The target is a winged helix-turn-helix transcriptional regulator from unclassified Theionarchaea, or possibly one domain of it. The site considered here spans helices, strands and the loops beside them, and the binder is a nanobody (VHH).

Target sequence: MKNLFLNEKKALVMMNLLSGADYIRHIAESSNTMYPHALQTLKLLEKKGYVNSAKEGRIRMYQLTEEGEKVASLIQELWELTQNQEVK

Starting nanobody: QVQLVESGGGLVQAGGSLRLSCAASESISSFRTVGWFRQAPGPEREFVATIYSGSGNTYYRNSVKGRFTISRDNAKNTVYLQMNNMKPEDTAVYYCAAWRNPSRSTSGAILYWGQGTQVTVSS

Every structure and every effect on binding described here is computed, not measured. Residues are numbered sequentially along each chain, not by an antibody scheme. Each mutant is made from the template, the best nanobody so far. At first this is the starting design, which cannot be placed on the target with confidence.

What happens when Ser55 in CDR2 is mutated to Gly?

Prediction: Binding weakens. The mutation removes a hydroxyl and frees the backbone, but neither version has a reliable placement, so no contact explains the loss.

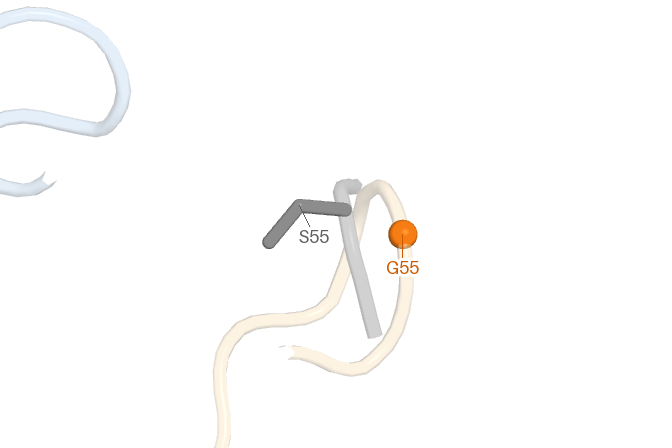
Ser55 to Gly, overlaid, with the old residue gray and the new orange; target residues, blue in close-ups, are too distant to appear. These views use one predicted model apiece and draw its polar contacts as dashes; a bond that most other predictions lack is treated as absent in the text.

What comes of pairing Trp99 to Arg with Gly108 to Asp in CDR3?

Prediction: The pair weakens binding. It removes an aromatic ring and adds two charges, and the effects of the two mutations cannot be separated.

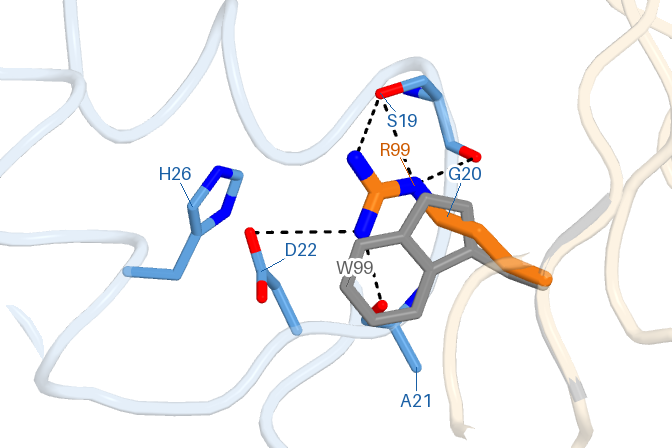
Trp99 to Arg, overlaid, with target Ser19, Gly20, Ala21, Asp22 and His26.

How does Ser55 to Ala fare?

Prediction: Binding is weaker. Ala and Gly both lack the serine hydroxyl, which may therefore be useful, although no partner for it can be identified in these uncertain structures.

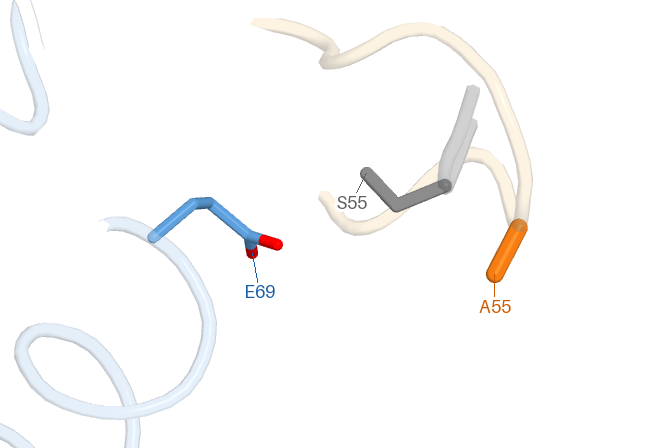
Ser55 to Ala, with target Glu69.

What about Asn57 to Met with Tyr59 to Phe, both in CDR2?

Prediction: Together they weaken binding. Each removes a hydrogen-bonding group, a possible cause that the unsettled placement cannot confirm.

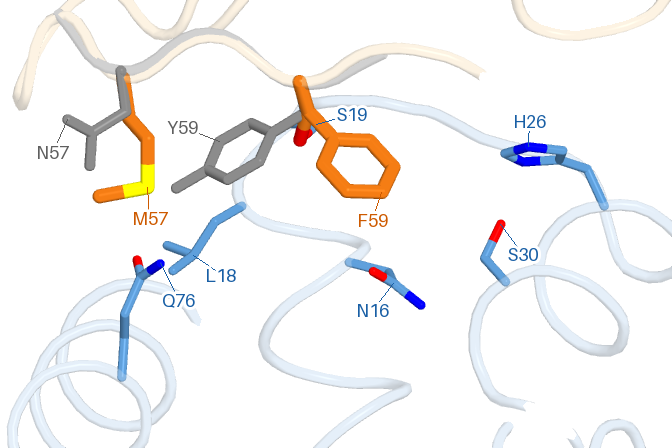
Asn57 to Met and Tyr59 to Phe, overlaid, with target residues including Leu18, Ser19 and His26.

What if Tyr52 to Thr in CDR2 accompanies Ser55 to Gly?

Prediction: This mutant binds more weakly. Gly55 is unfavorable alone, so the cost of trading the ring at 52 for a short polar group is unclear.

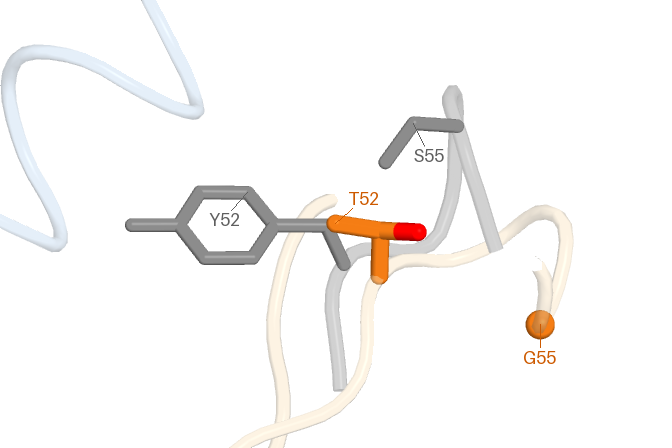
Tyr52 to Thr and Ser55 to Gly, overlaid, with no target residue in range.

What does Tyr59 to Ala do?

Prediction: It weakens binding. The ring, its hydroxyl or both seem to matter, though there are no dependable contacts to compare.

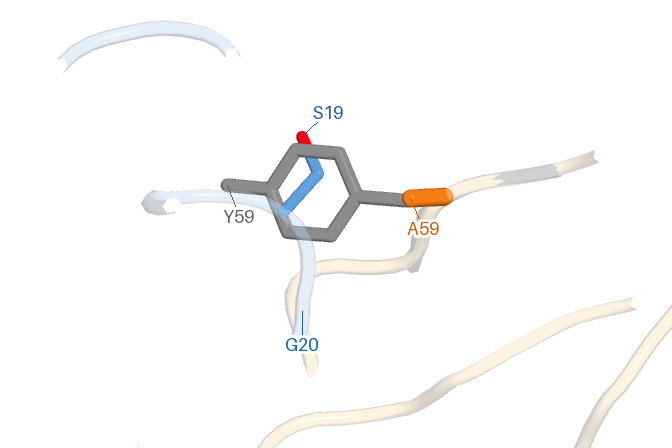
Tyr59 to Ala, overlaid, with target Ser19 and Gly20.

How does Tyr52 to Glu affect binding?

Prediction: Affinity falls. A flexible acid replaces a broad aromatic surface, and with the complex undefined, either the added charge or the lost ring could be responsible.

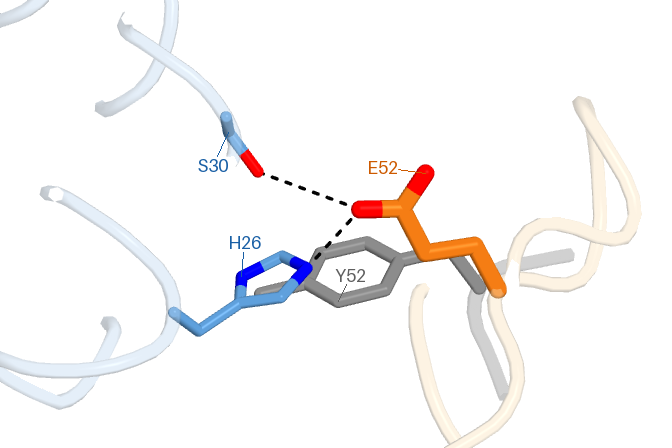
Tyr52 to Glu, overlaid, with target His26 and Ser30.

What follows from Asn57 to Leu in CDR2 plus Ala109 to Pro in CDR3?

Prediction: Binding weakens. Leu removes a polar amide and Pro restricts the backbone, but the structures are too uncertain to implicate either.

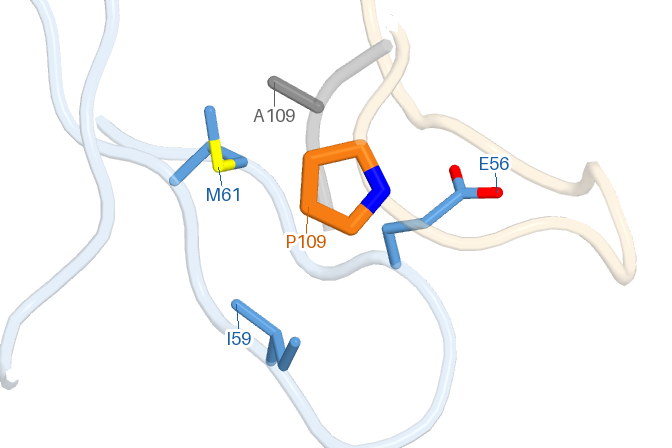
Ala109 to Pro, overlaid, with target Glu56, Ile59 and Met61.

What is the effect of Tyr52 to Asn with Ser55 to Asp?

Prediction: The combination weakens binding, and the placement stays unresolved. Like Glu52, it costs CDR2 a ring and adds a negative charge.

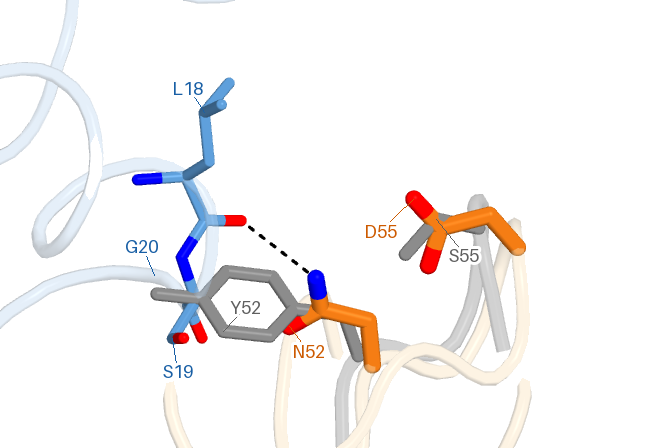
Tyr52 to Asn and Ser55 to Asp, overlaid, with target Leu18, Ser19 and Gly20.

What happens with Thr50 to Asn in CDR2?

Prediction: Binding is about the same. One small polar side chain replaces another, and the nanobody still finds no clear position on the target.

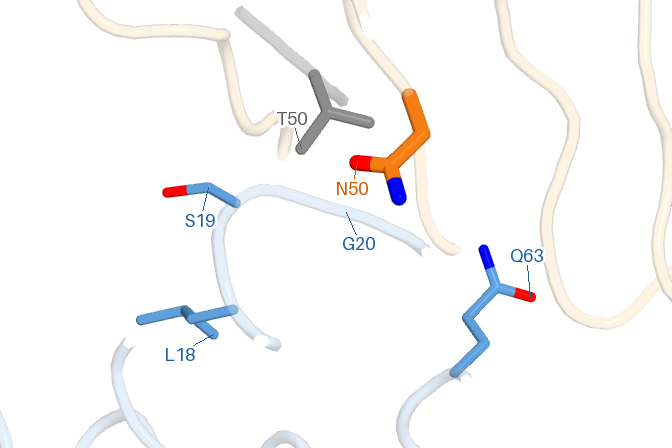
Thr50 to Asn, with target Leu18, Ser19, Gly20 and Gln63.

How does Val34 to Leu in CDR1 fare?

Prediction: Binding hardly changes. The larger hydrophobic side chain makes no consistent contact with the target, which fits a neutral result. The starting design remains the template.

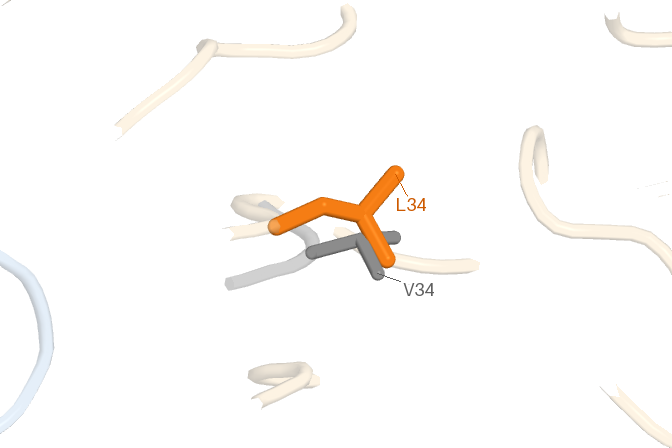
Val34 to Leu, with no target residue in range.

What about Ser107 to Thr with Ile110 to Phe, both in CDR3?

Prediction: The pair strengthens binding and becomes the template. Where the start has no trustworthy contacts, Phe110 now rests against target Ala21, Glu56 and Met61, and its backbone hydrogen-bonds to Glu56. A flat ring plausibly suits the nonpolar Ala and Met side chains. Thr107 has no lasting contact with the target, but neither mutation is tested alone, so the gain belongs to the pair.

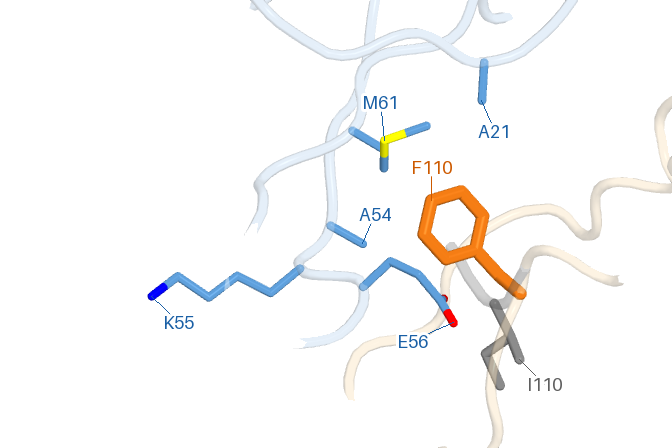
Ile110 to Phe, with target Ala21, Ala54, Lys55, Glu56 and Met61.

What if Arg32 to His in CDR1 is combined with Thr50 to Val in CDR2?

Prediction: Binding weakens sharply, and the template stays. In the template, Arg32 lies against target Thr65 and hydrogen-bonds to the backbone of Leu64 and Thr65, while the nanobody's Thr50 sits against target Ser19. The mutant has no reliable placement. His may be too short to reach that backbone, and Val keeps the shape of Thr without its hydroxyl, so either could contribute.

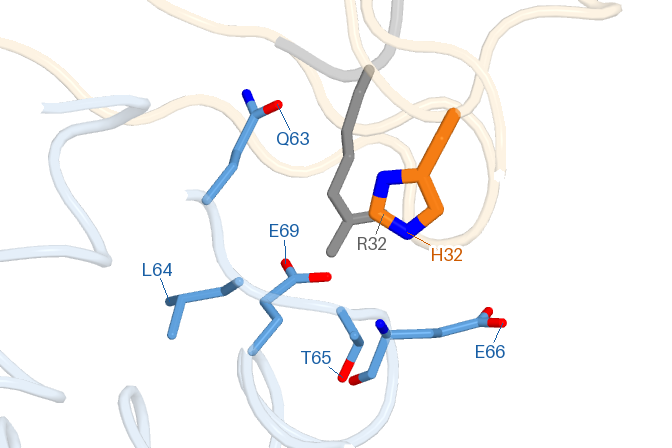
Arg32 to His, with target Gln63, Leu64, Thr65, Glu66 and Glu69.

What does Pro102 to Tyr in CDR3 do?

Prediction: It strengthens binding and is carried forward. Pro102 touches target Asn52, Ala54 and Gln63. Tyr keeps these and extends to Ala21, Ser53, Met61 and Tyr62, covering more of the target's strands. Its backbone also hydrogen-bonds to target Gln63, perhaps because it has the amide hydrogen that proline lacks.

Elsewhere, the nanobody's Arg32 comes to rest on target Gln63, while its Phe110 loses contact with target Met61. The wider packing and new bond appear to outweigh that loss.

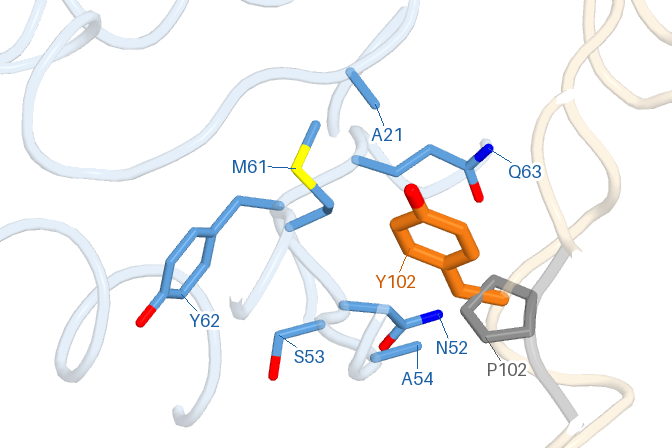
Pro102 to Tyr, with target Ala21, Asn52, Ser53, Ala54, Met61, Tyr62 and Gln63.

How does Ser105 to Thr in CDR3 affect binding?

Prediction: Binding becomes far weaker, so Ser stays. Ser105 has no persistent target contact, yet one added methyl group leaves the whole placement uncertain. The contacts do not explain this; a branched side chain might disturb the loop's shape.

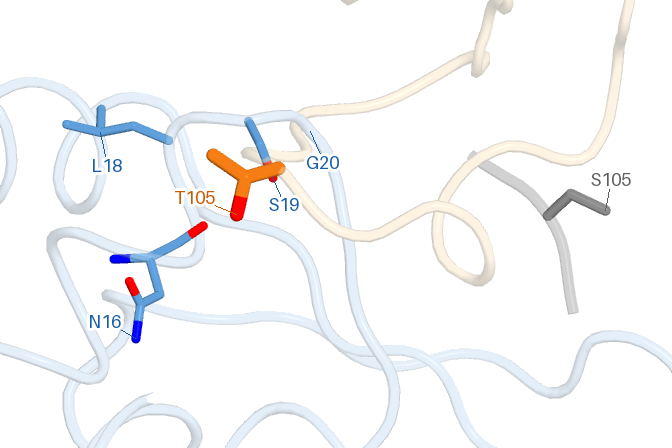
Ser105 to Thr, laid onto the template's pose, with target Asn16, Leu18, Ser19 and Gly20.

What comes of Thr33 to Ile in CDR1?

Prediction: Binding strengthens, and Ile33 joins the template. Thr only grazes target Gly20, whereas Ile fits against both Gly20 and Gln63. Glycine has no side chain, so a longer nonpolar group may fill the space over it. The nanobody's Arg32 also switches from packing against target Gln63 to hydrogen-bonding with it, and its Thr50 gains a hydrogen bond to the backbone of target Leu18.

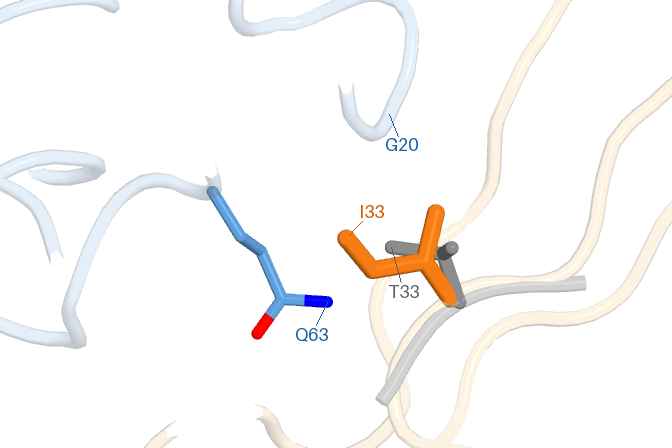
Thr33 to Ile, with target Gly20 and Gln63.

What is the effect of Tyr52 to Ala with Trp99 to Ser?

Prediction: They weaken binding greatly and are dropped. In the template, Tyr52 hydrogen-bonds to the backbone of target Leu17 and Leu18 and leans on Leu18 and Glu69. The nanobody's Trp99 covers target Gly20 and Ala21. Small replacements probably leave these surfaces uncovered, and the mutant has no well-defined position.

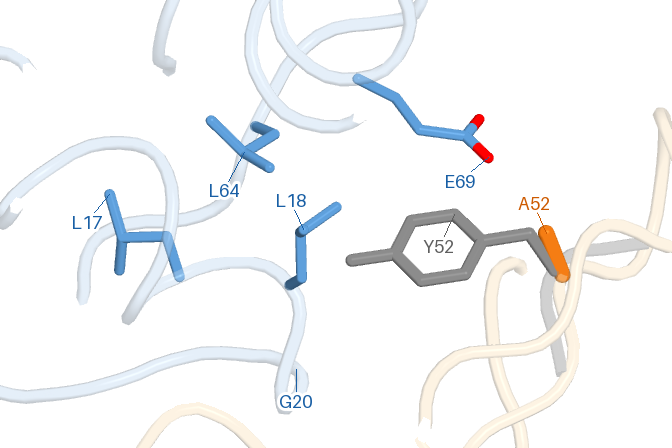
Tyr52 to Ala, laid onto the template's pose, with target Leu17, Leu18, Gly20, Leu64 and Glu69.

What about Tyr52 to Val on its own?

Prediction: Binding is much weaker, so Tyr stays. The placement becomes unreliable even with the nanobody's Trp99 intact. Val is hydrophobic but short and has no hydroxyl, so it presumably cannot reproduce the bonds to the backbone of target Leu17 and Leu18, or the ring's packing.

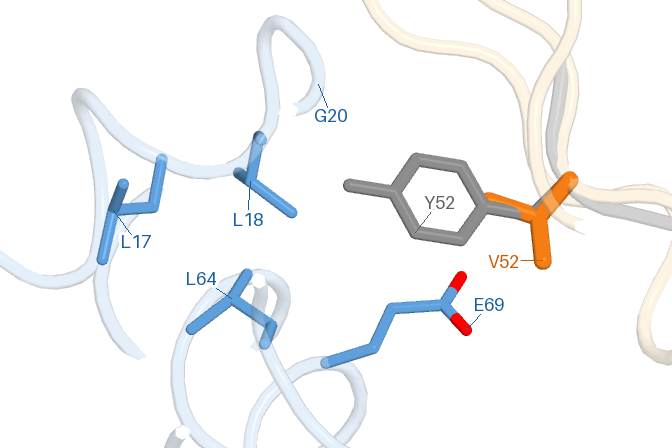
Tyr52 to Val, laid onto the template's pose, with target Leu17, Leu18, Gly20, Leu64 and Glu69.

What happens with Ser103 to Asp in CDR3?

Prediction: Binding is essentially unchanged, and the template is kept. Ser103 just brushes target Asn52, while Asp forms a hydrogen bond to it. The cost of drawing a charged group away from water may cancel the benefit.

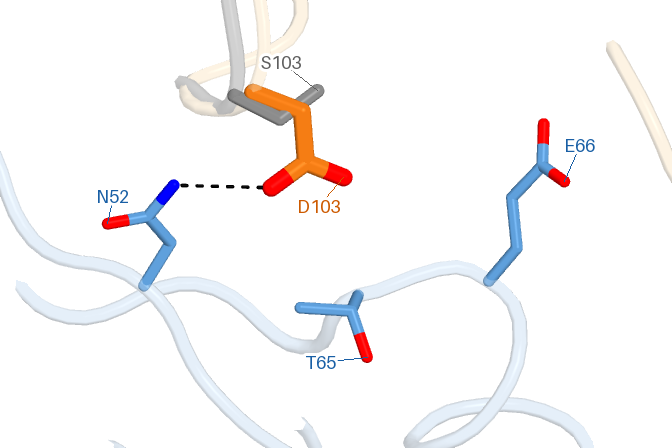
Ser103 to Asp, with target Asn52, Thr65 and Glu66.

The best design overall carries Thr33 to Ile, Pro102 to Tyr, Ser107 to Thr and Ile110 to Phe. It is predicted to bind far more strongly than the start, and its interface is modelled with moderate confidence.

Final nanobody: QVQLVESGGGLVQAGGSLRLSCAASESISSFRIVGWFRQAPGPEREFVATIYSGSGNTYYRNSVKGRFTISRDNAKNTVYLQMNNMKPEDTAVYYCAAWRNYSRSTTGAFLYWGQGTQVTVSS

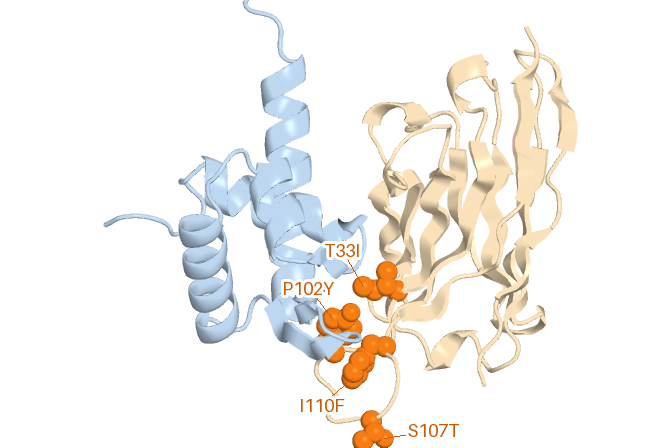
The final complex, with the target pale blue, the nanobody pale orange and the mutated side chains as orange spheres.

What does this target want from a binder?

Along the target's strands and Gly20 loop, the predictions favor large nonpolar or aromatic side chains on the nanobody: Ile33, Trp99, Tyr102 and Phe110. Ile33 and Tyr102 each have the support of a single mutation. Phe110, tested only alongside Thr107, ends up against target Ala54 and keeps its backbone bond to Glu56. Target Gln63 is a focus for hydrogen bonds, from the nanobody's Arg100 and Tyr102 backbones and from its long Arg32, which also reaches the target backbone.

On the helical side, the predictions favor hydrogen-bonding groups in CDR2. Thr50 and the aromatic Tyr52 bond to the target backbone around Leu18, while the nanobody's Ser55, Asn57 and Tyr59 all bond to target Glu69. In hindsight, this network may explain the early CDR2 losses. In the framework, Phe47 rests on target Ser19, Lys65 forms a salt bridge with target Glu80, and Glu44 lies near the like-charged target Glu29, though no mutant tests these positions.

The predictions argue against replacing the nanobody's Tyr52 with smaller or acidic residues, trimming Tyr59 to Ala, removing the Ser55 hydroxyl or putting Thr at 105. Nor do they reward every extra hydrogen bond: Asp103 adds one, yet is predicted to leave binding about the same.